The target is the dimerisation domain-containing protein of translation elongation factor EFTs/EF1B: MHKVIHTYTHPGGQVGVMVEASCETDFAGRTDVFGTFVHDVALQVAAMAPESVEKLMAQDYVKDGSRTIAGLLAAVKEELKEDCAITRFVRWYTVEETKV

The starting binder is an antibody Fv: VH: EVQLVESGGGLMRPGGSLKLSCAASGFTFSSSEMSWVRQTPEKRLEWVAYIGSTQSRIYYADTEKGRFTISRDNAKNTLYLQLSSLKIEDTAMYYCVRVSSRGYQYDYWGQGTSVTVSS VL: DIKMTQSPSSMYASLGERVTFTCKASQDVKKIVSWFQQRPGKSPKTLIYRADNLADGVPSRFSGSGSGQDYSLTISSLEYEDMGVYFCLQLNYSEETFGGGTKLELK

Modelled complex:
Amino acid sequence: MHKVIHTYTHPGGQVGVMVEASCETDFAGRTDVFGTFVHDVALQVAAMAPESVEKLMAQDYVKDGSRTIAGLLAAVKEELKEDCAITRFVRWYTVEETKV
Amino acid sequence: EVQLVESGGGLMRPGGSLKLSCAASGFTFSSSEMSWVRQTPEKRLEWVAYIGSTQSRIYYADTEKGRFTISRDNAKNTLYLQLSSLKIEDTAMYYCVRVSSRGYQYDYWGQGTSVTVSS
Amino acid sequence: DIKMTQSPSSMYASLGERVTFTCKASQDVKKIVSWFQQRPGKSPKTLIYRADNLADGVPSRFSGSGSGQDYSLTISSLEYEDMGVYFCLQLNYSEETFGGGTKLELK
Repeated sequence: MHKVIHTYTHPGGQVGVMVEASCETDFAGRTDVFGTFVHDVALQVAAMAPESVEKLMAQDYVKDGSRTIAGLLAAVKEELKEDCAITRFVRWYTVEETKV
Repeated sequence: EVQLVESGGGLMRPGGSLKLSCAASGFTFSSSEMSWVRQTPEKRLEWVAYIGSTQSRIYYADTEKGRFTISRDNAKNTLYLQLSSLKIEDTAMYYCVRVSSRGYQYDYWGQGTSVTVSS
Repeated sequence: DIKMTQSPSSMYASLGERVTFTCKASQDVKKIVSWFQQRPGKSPKTLIYRADNLADGVPSRFSGSGSGQDYSLTISSLEYEDMGVYFCLQLNYSEETFGGGTKLELK
């Protein structure tokens, strides 16, 4: 399996995301189809703060609520004719000092 | 019908610069991945650069070492290759190609534009 | 970089003959291999993609096969219009690399 890491920092610099995705070929990992999907997942994670990959897959896509993230992934796999996945992610956000 | 028409080639001296264009028609250019491929006088084919539909995914061959810049103008349906710091080894026919993620291939080739670098 | 080796550099064959071109990759390229034909004075044309899929508009006498490091292109019955140079390309890895080509000439 070929793996890629995509990062996204939300405008304003207060939320940052790192997403790891996999596919079978190195070619697939360079395509618009795969790259756009992984970027959209990073945006989804930034916006919706899912607790896990399982929860992420079940979420409604923020840009088109008629589709789930799992549905987006299924379309990517169908177009590329190979297996693909989101393997893991992290979401950081800035933490304010505790007031006394 | 898909058409890719390259232009902007010419005779240059080493160290010069040149901007190649590729006019695309017959398909949705703004959704398409594109590459430049060149053919040397010895008839060897060499991949040069790739660009995704949104310009966020760009890859270059190591042989150009940061001397070339691929770009696109989706409003004008045009792909570009800026050649800088030209060397004699850059002499080639430069082809614009469409890349298909569905077919894992170059599915259309242009007619090419010739670049000659000599002192 | 992945080296794609095509040998020999030239072949001679007669009309109606079965012709096979070979291409060896320096490592597994996962079948992401294309074959191109370049007729004299023309730009390359894609014949085969993903090792064994015929490109649109390409005659059925062309076929491809292979996996791992070893790939081939076959013309089942050579026609006069098949003269030219045949190139393989691996495009699995981002430094995409072509073979050196095999020129097909008629006897």

The site centres on target residues E24 to T36, a stretch of loop and helix, with E78 to E82 alongside. It is largely acidic, but includes hydrophobic F27 and L80 and basic R30 and K81. Binder residues are marked HC (heavy chain) or LC (light chain), unmarked residues are the target's, and numbering is sequential along each chain. All structures and outcomes here are computed predictions, unchecked by experiment.

## Round 1: HC R57Q/S101I

HC R57Q/S101I seems, by prediction, to diminish affinity. In CDR-H2, HC R57 forms a salt bridge with D32, which the neutral glutamine gives up to lie against R30. In CDR-H3, HC S101 touches T31, and isoleucine extends that contact to F27, V33 and E79. The extra packing may not repay the lost charge pair, though either edit could be responsible.

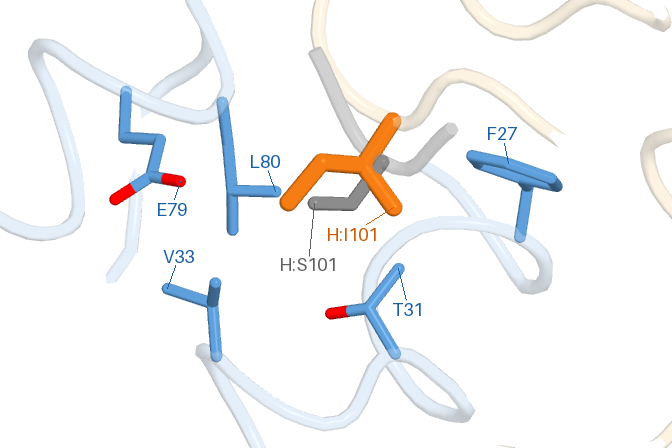
HC S101I beside F27, T31, V33, E79 and L80, with the old side chain gray, the new one orange and target residues blue. Only one of the repeated predictions is pictured each time, with dashes for its possible hydrogen bonds; the text goes by what most predictions agree on, which may be fewer bonds.

## Round 2: HC G52K/R57M

Predicted affinity for HC G52K/R57M declines from that of the best design so far, still the starting one. HC G52 only grazes D32, whereas lysine reaches it and hydrogen-bonds to the backbone of R30 and T31. The methionine has no lasting target contact. Again new contacts come with a lost salt bridge, and apparently fail to replace it.

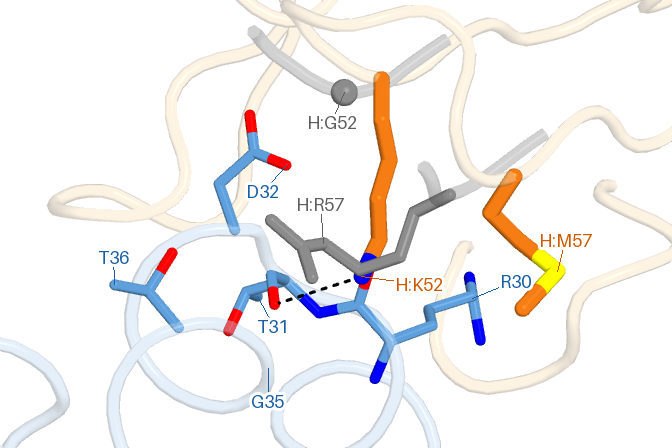
HC G52K/R57M with R30, T31, D32, G35 and T36.

## Round 3: HC S32A, LC N92R

If HC S32A with LC N92R is tested, it should come out far behind the best design so far. The alanine makes only a faint new contact with D32. In CDR-L3, LC N92 hydrogen-bonds to the backbone of D26 and F27, and its own backbone bonds to R30. Arginine abandons this network for T25 and a salt bridge with E24, while LC K30 and HC V99 lose their contacts. That disruption is the likelier cause.

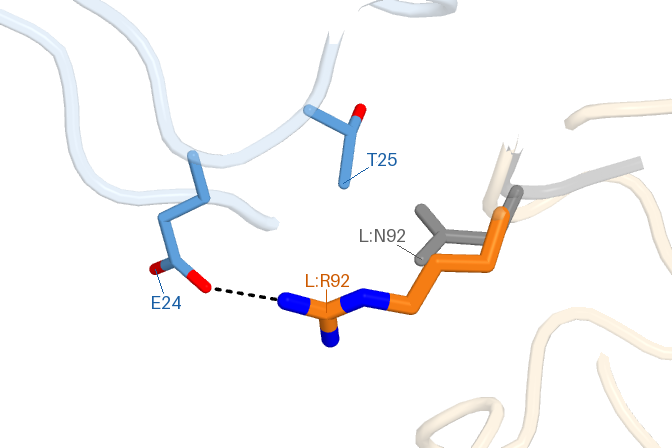
LC N92R near E24 and T25, with the old binder laid onto the new pose.

## Round 4: HC T54R

With HC T54R introduced, computed affinity holds about steady. The CDR-H2 threonine has no stable target contact, and arginine merely brushes D32. Positive charge near an acidic site seems to add little unless it finds a partner.

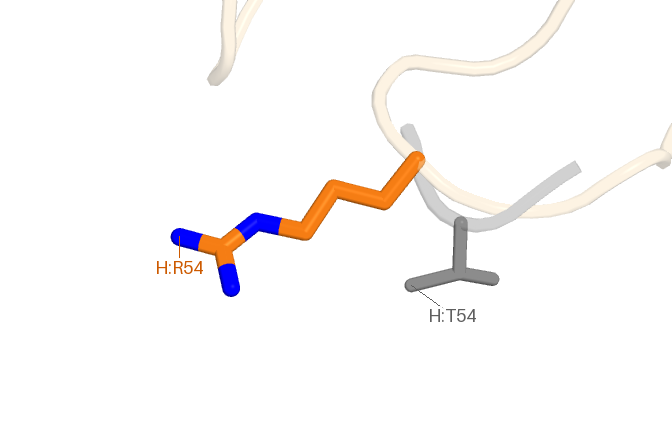
HC T54R, with no target residue close enough to draw.

## Round 5: HC S31K/Q105N

The modelled interaction between the target and the HC S31K/Q105N variant is essentially unaffected. Lysine drops the marginal contact of HC S31 with D32, and neither amide at HC 105 engages the target. Both positions appear peripheral.

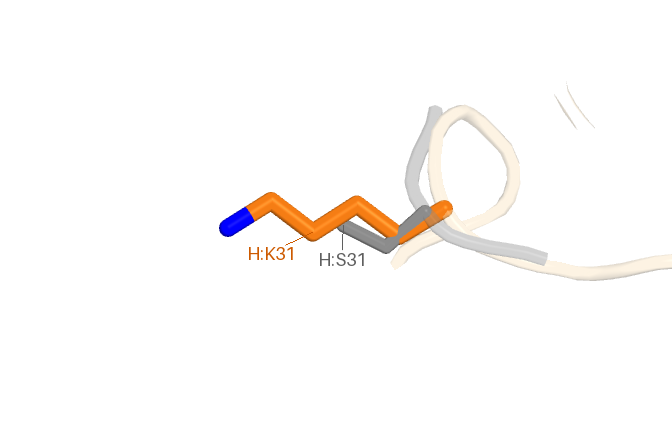
HC S31K, with no target residue near enough to show.

## Round 6: HC G52D, LC Y93M

For HC G52D with LC Y93M, predicted binding shows a large loss relative to the best design so far. The variant cannot be placed reliably on the target, so its contacts are unknown. Aspartate could bring negative charge close to D32, and methionine removes the ring of LC Y93 that rests on D26. Either might do the damage.

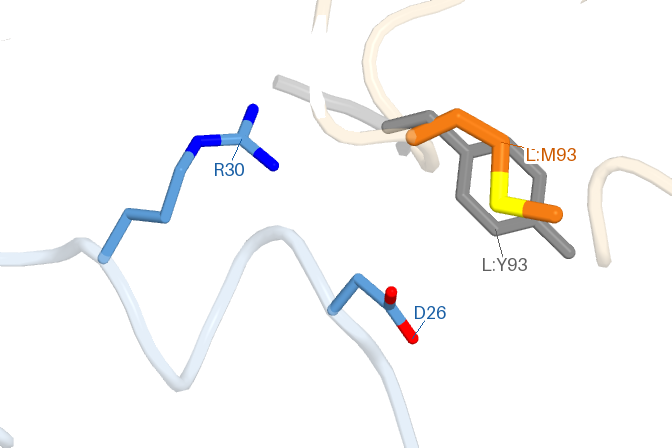
LC Y93M near D26 and R30, with the variant laid onto the earlier design's pose.

## Round 7: LC Y93Q/E96D

LC Y93Q/E96D appears to diminish predicted affinity sharply. Glutamine retains little of the tyrosine's packing on D26. Aspartate keeps the salt bridge that LC E96 makes with R30, but with a shorter reach. In CDR-L1, LC K30 lets go of E24 and T25, and LC I32 of F27. The two edits may together shift how the light chain sits.

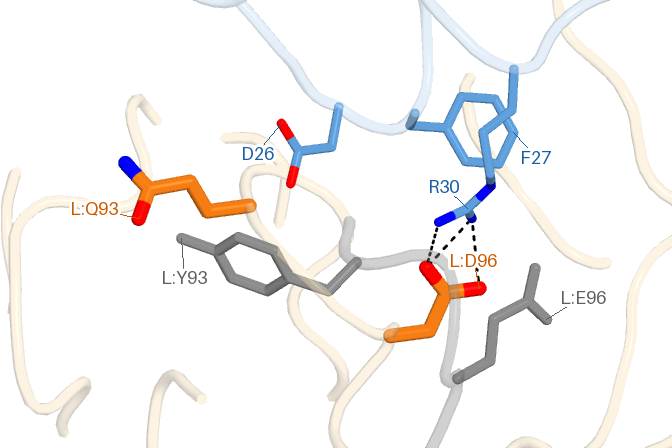
LC Y93Q/E96D with D26, F27 and R30.

## Round 8: LC S94A

Computed affinity for LC S94A shows no real departure from the best design so far. Alanine lies against R30 as serine does, so the hydroxyl seems dispensable. LC L91 also loses contact with F27, at no evident cost.

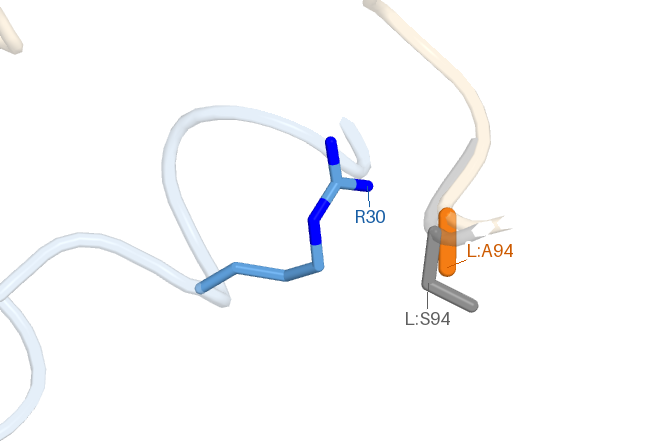
LC S94A beside R30.

## Round 9: HC R57F/S101I

If tested, HC R57F/S101I is expected to finish behind the best design so far. Phenylalanine covers D32 and G35 but cannot form a salt bridge, and isoleucine again reaches V33 and E79. Since HC S101I is shared with round 1, the cost could lie in its bulk, in the missing arginine, or in both.

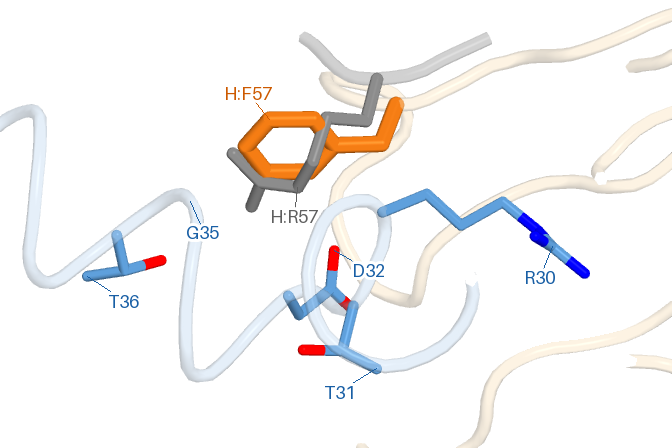
HC R57F with R30, T31, D32, G35 and T36.

## Round 10: HC Y104H, LC S94E

With HC Y104H and LC S94E introduced, predicted affinity rises. The smaller histidine preserves the CDR-H3 tyrosine's packing on F27 and L80, but not its hydrogen bonds to E82 and the L80 backbone. LC R50 also loses its salt bridge with E82.

Glutamate lies against R30, where negative charge could be welcome, though no salt bridge appears. The contacts do not explain the gain, and neither edit can be credited alone. Both are carried forward as the best design so far.

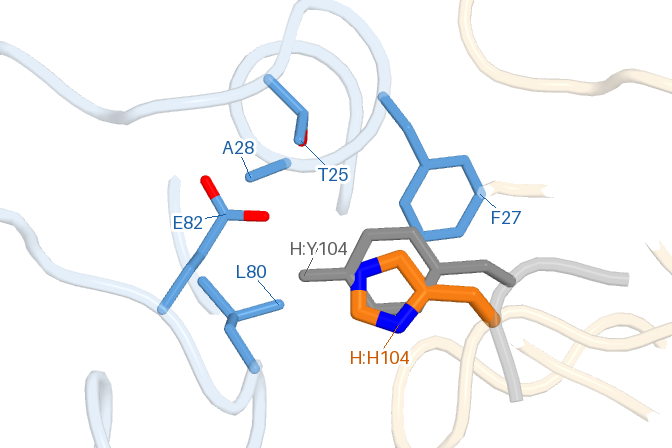
HC Y104H with T25, F27, A28, L80 and E82.

## Round 11: HC S101H

The modelled interaction between the target and the HC S101H variant suffers badly. Serine touches only T31, while histidine also meets V33, E79 and L80 and hydrogen-bonds to E79. More contact need not mean a better fit: the ring may crowd this spot, a reading consistent with both isoleucine variants.

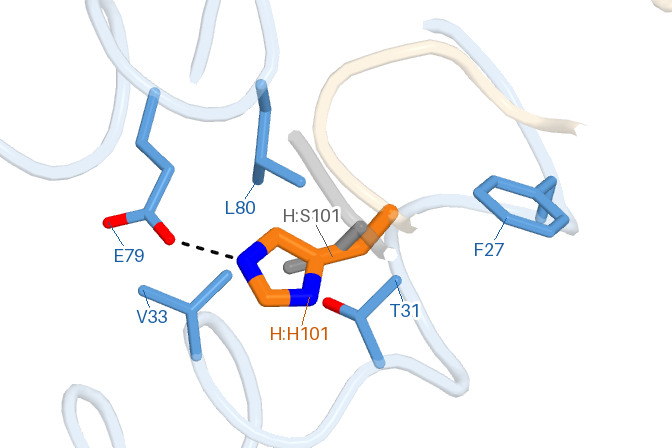
HC S101H among F27, T31, V33, E79 and L80.

## Round 12: HC R57E

For HC R57E, computed binding falls far below that of the best design so far. Glutamate leaves D32 and scarcely reaches R30, and a new salt bridge from HC R102 to E78 does not rescue it. This edit isolates the position. Together with the glutamine, methionine and phenylalanine variants, it suggests that D32 needs a positive partner here.

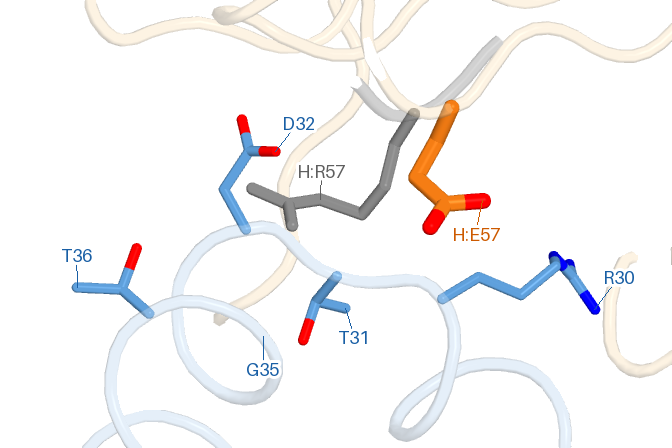
HC R57E with R30, T31, D32, G35 and T36.

## Round 13: LC I32M

LC I32M seems to lower modelled affinity. Both side chains sit on T25 and F27. Nearby, LC N92 loses a hydrogen bond to the F27 backbone and LC E94 leaves R30, although LC R50 regains its bonds to L80 and E82. A long, flexible methionine may fit less snugly than a branched residue.

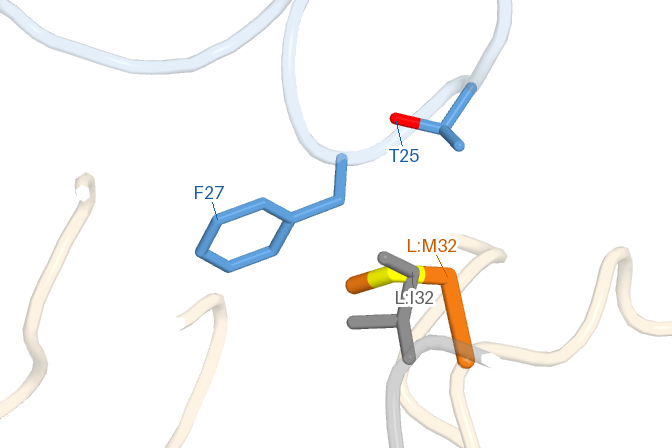
LC I32M against T25 and F27.

## Round 14: LC R50W

Predicted affinity for LC R50W marks a decline from the best design so far. In that design the CDR-L2 arginine rests on K81, as tryptophan does, so contacts alone give no explanation. Removing a positive charge near E82 is a plausible cost.

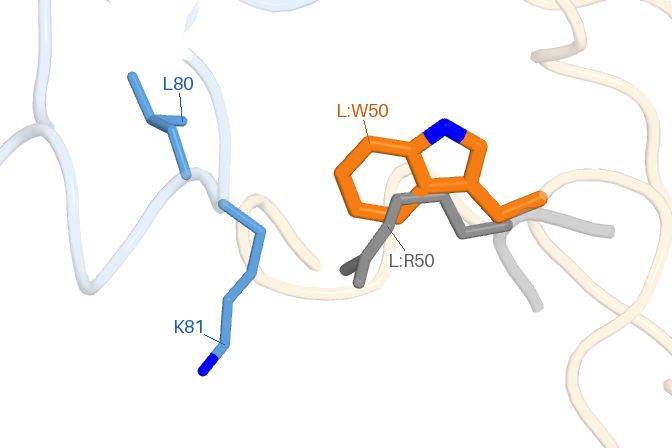
LC R50W beside L80 and K81.

## Round 15: HC R102H

If HC R102H is tested, it should come out roughly level with the best design so far. The CDR-H3 arginine now forms a salt bridge with E79, and histidine substitutes a hydrogen bond while keeping the packing. HC H104 slips off L80. A polar partner appears sufficient for E79.

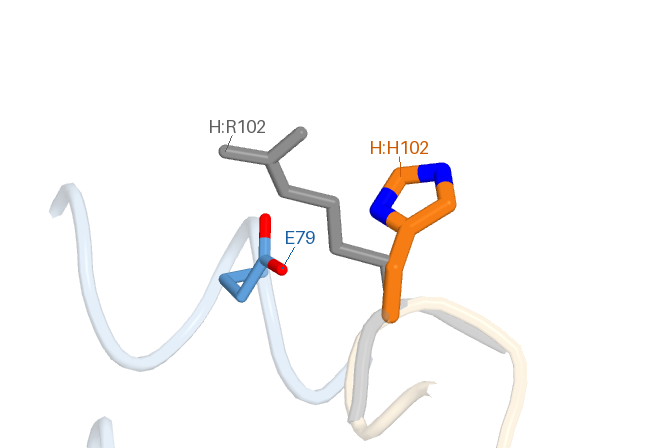
HC R102H next to E79.

## Round 16: HC Y59R

With HC Y59R introduced, predicted affinity hardly moves. In CDR-H2, arginine lies along R30 as the tyrosine does, despite bringing like charges together. Binder acids near R30, such as LC E96, may soften the repulsion.

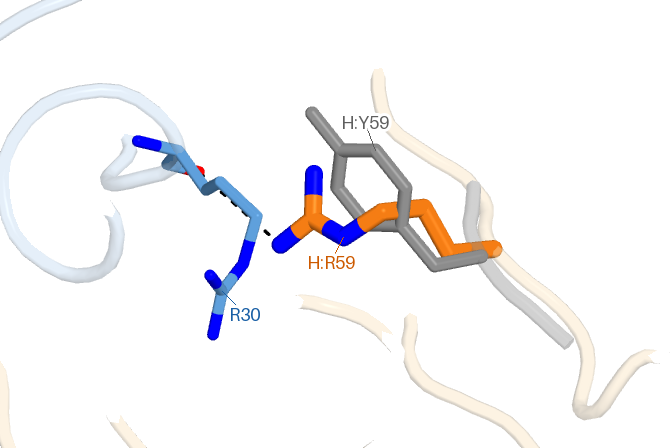
HC Y59R alongside R30.

## Round 17: HC Y50S

The computed interaction between the target and the HC Y50S variant is largely unaffected. The CDR-H2 tyrosine hydrogen-bonds to the R30 backbone, and the short serine has no persistent target contact. That bond evidently contributes little.

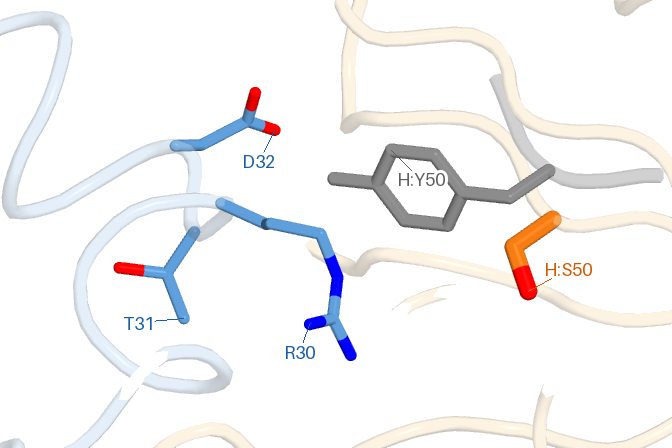
HC Y50S with R30, T31 and D32.

## Round 18: LC I32V

For LC I32V, predicted binding shows a gain over the best design so far. Valine keeps the contacts with T25 and F27 with one carbon fewer. Elsewhere, HC R102 adds a salt bridge with E78 and contact with K81, and HC R57 reaches G35. LC N92 loses the same hydrogen bond as with methionine, so that loss cannot explain their opposite outcomes. The compact valine may let the binder settle more closely, and the edit is kept.

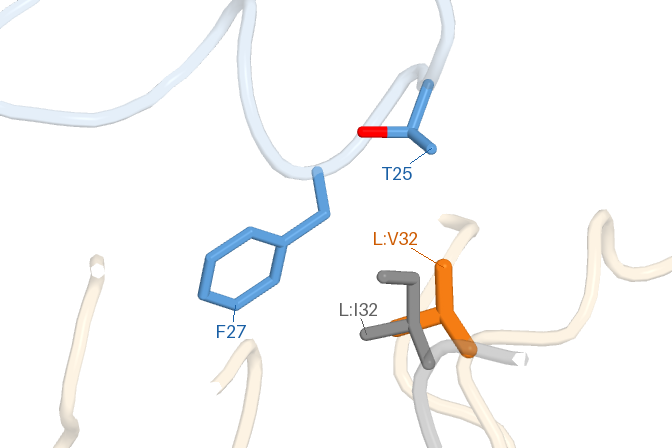
LC I32V against T25 and F27.

## What the target asks of a binder

The best design overall carries HC Y104H and LC I32V/S94E, and is predicted to bind far better than the start: VH: EVQLVESGGGLMRPGGSLKLSCAASGFTFSSSEMSWVRQTPEKRLEWVAYIGSTQSRIYYADTEKGRFTISRDNAKNTLYLQLSSLKIEDTAMYYCVRVSSRGHQYDYWGQGTSVTVSS VL: DIKMTQSPSSMYASLGERVTFTCKASQDVKKVVSWFQQRPGKSPKTLIYRADNLADGVPSRFSGSGSGQDYSLTISSLEYEDMGVYFCLQLNYEEETFGGGTKLELK

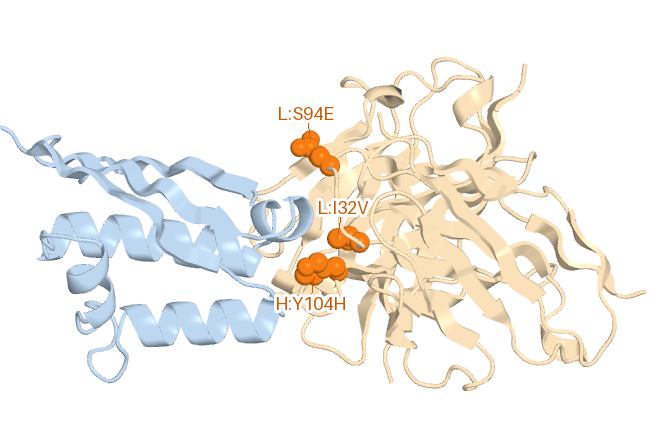
The whole final complex, with the target pale blue, the binder pale orange and side chains that differ from the start as orange spheres.

The predictions favor a binder that surrounds F27 with moderately sized side chains: HC V99, HC H104, LC L91 and a short, branched residue at LC 32. Around this centre they favor matched charges, with arginine at HC 57 for D32, arginine at LC 50 near E82, and an acid at LC 96 for R30. In the final model HC H104 also hydrogen-bonds to E82.

They favor keeping LC N92 for its backbone hydrogen bonds and LC Y93 against D26, although these positions change only in paired edits. HC 101 does best as a small serine, while HC 50, 54, 59 and 102 tolerate the replacements tried.

The changes to avoid are removing or reversing the charge at HC 57, adding bulk at HC 101 and, less certainly, at HC 52, and placing methionine at LC 32 or tryptophan at LC 50. On this target, the predictions favor close fit and well-placed charge over simply touching more surface.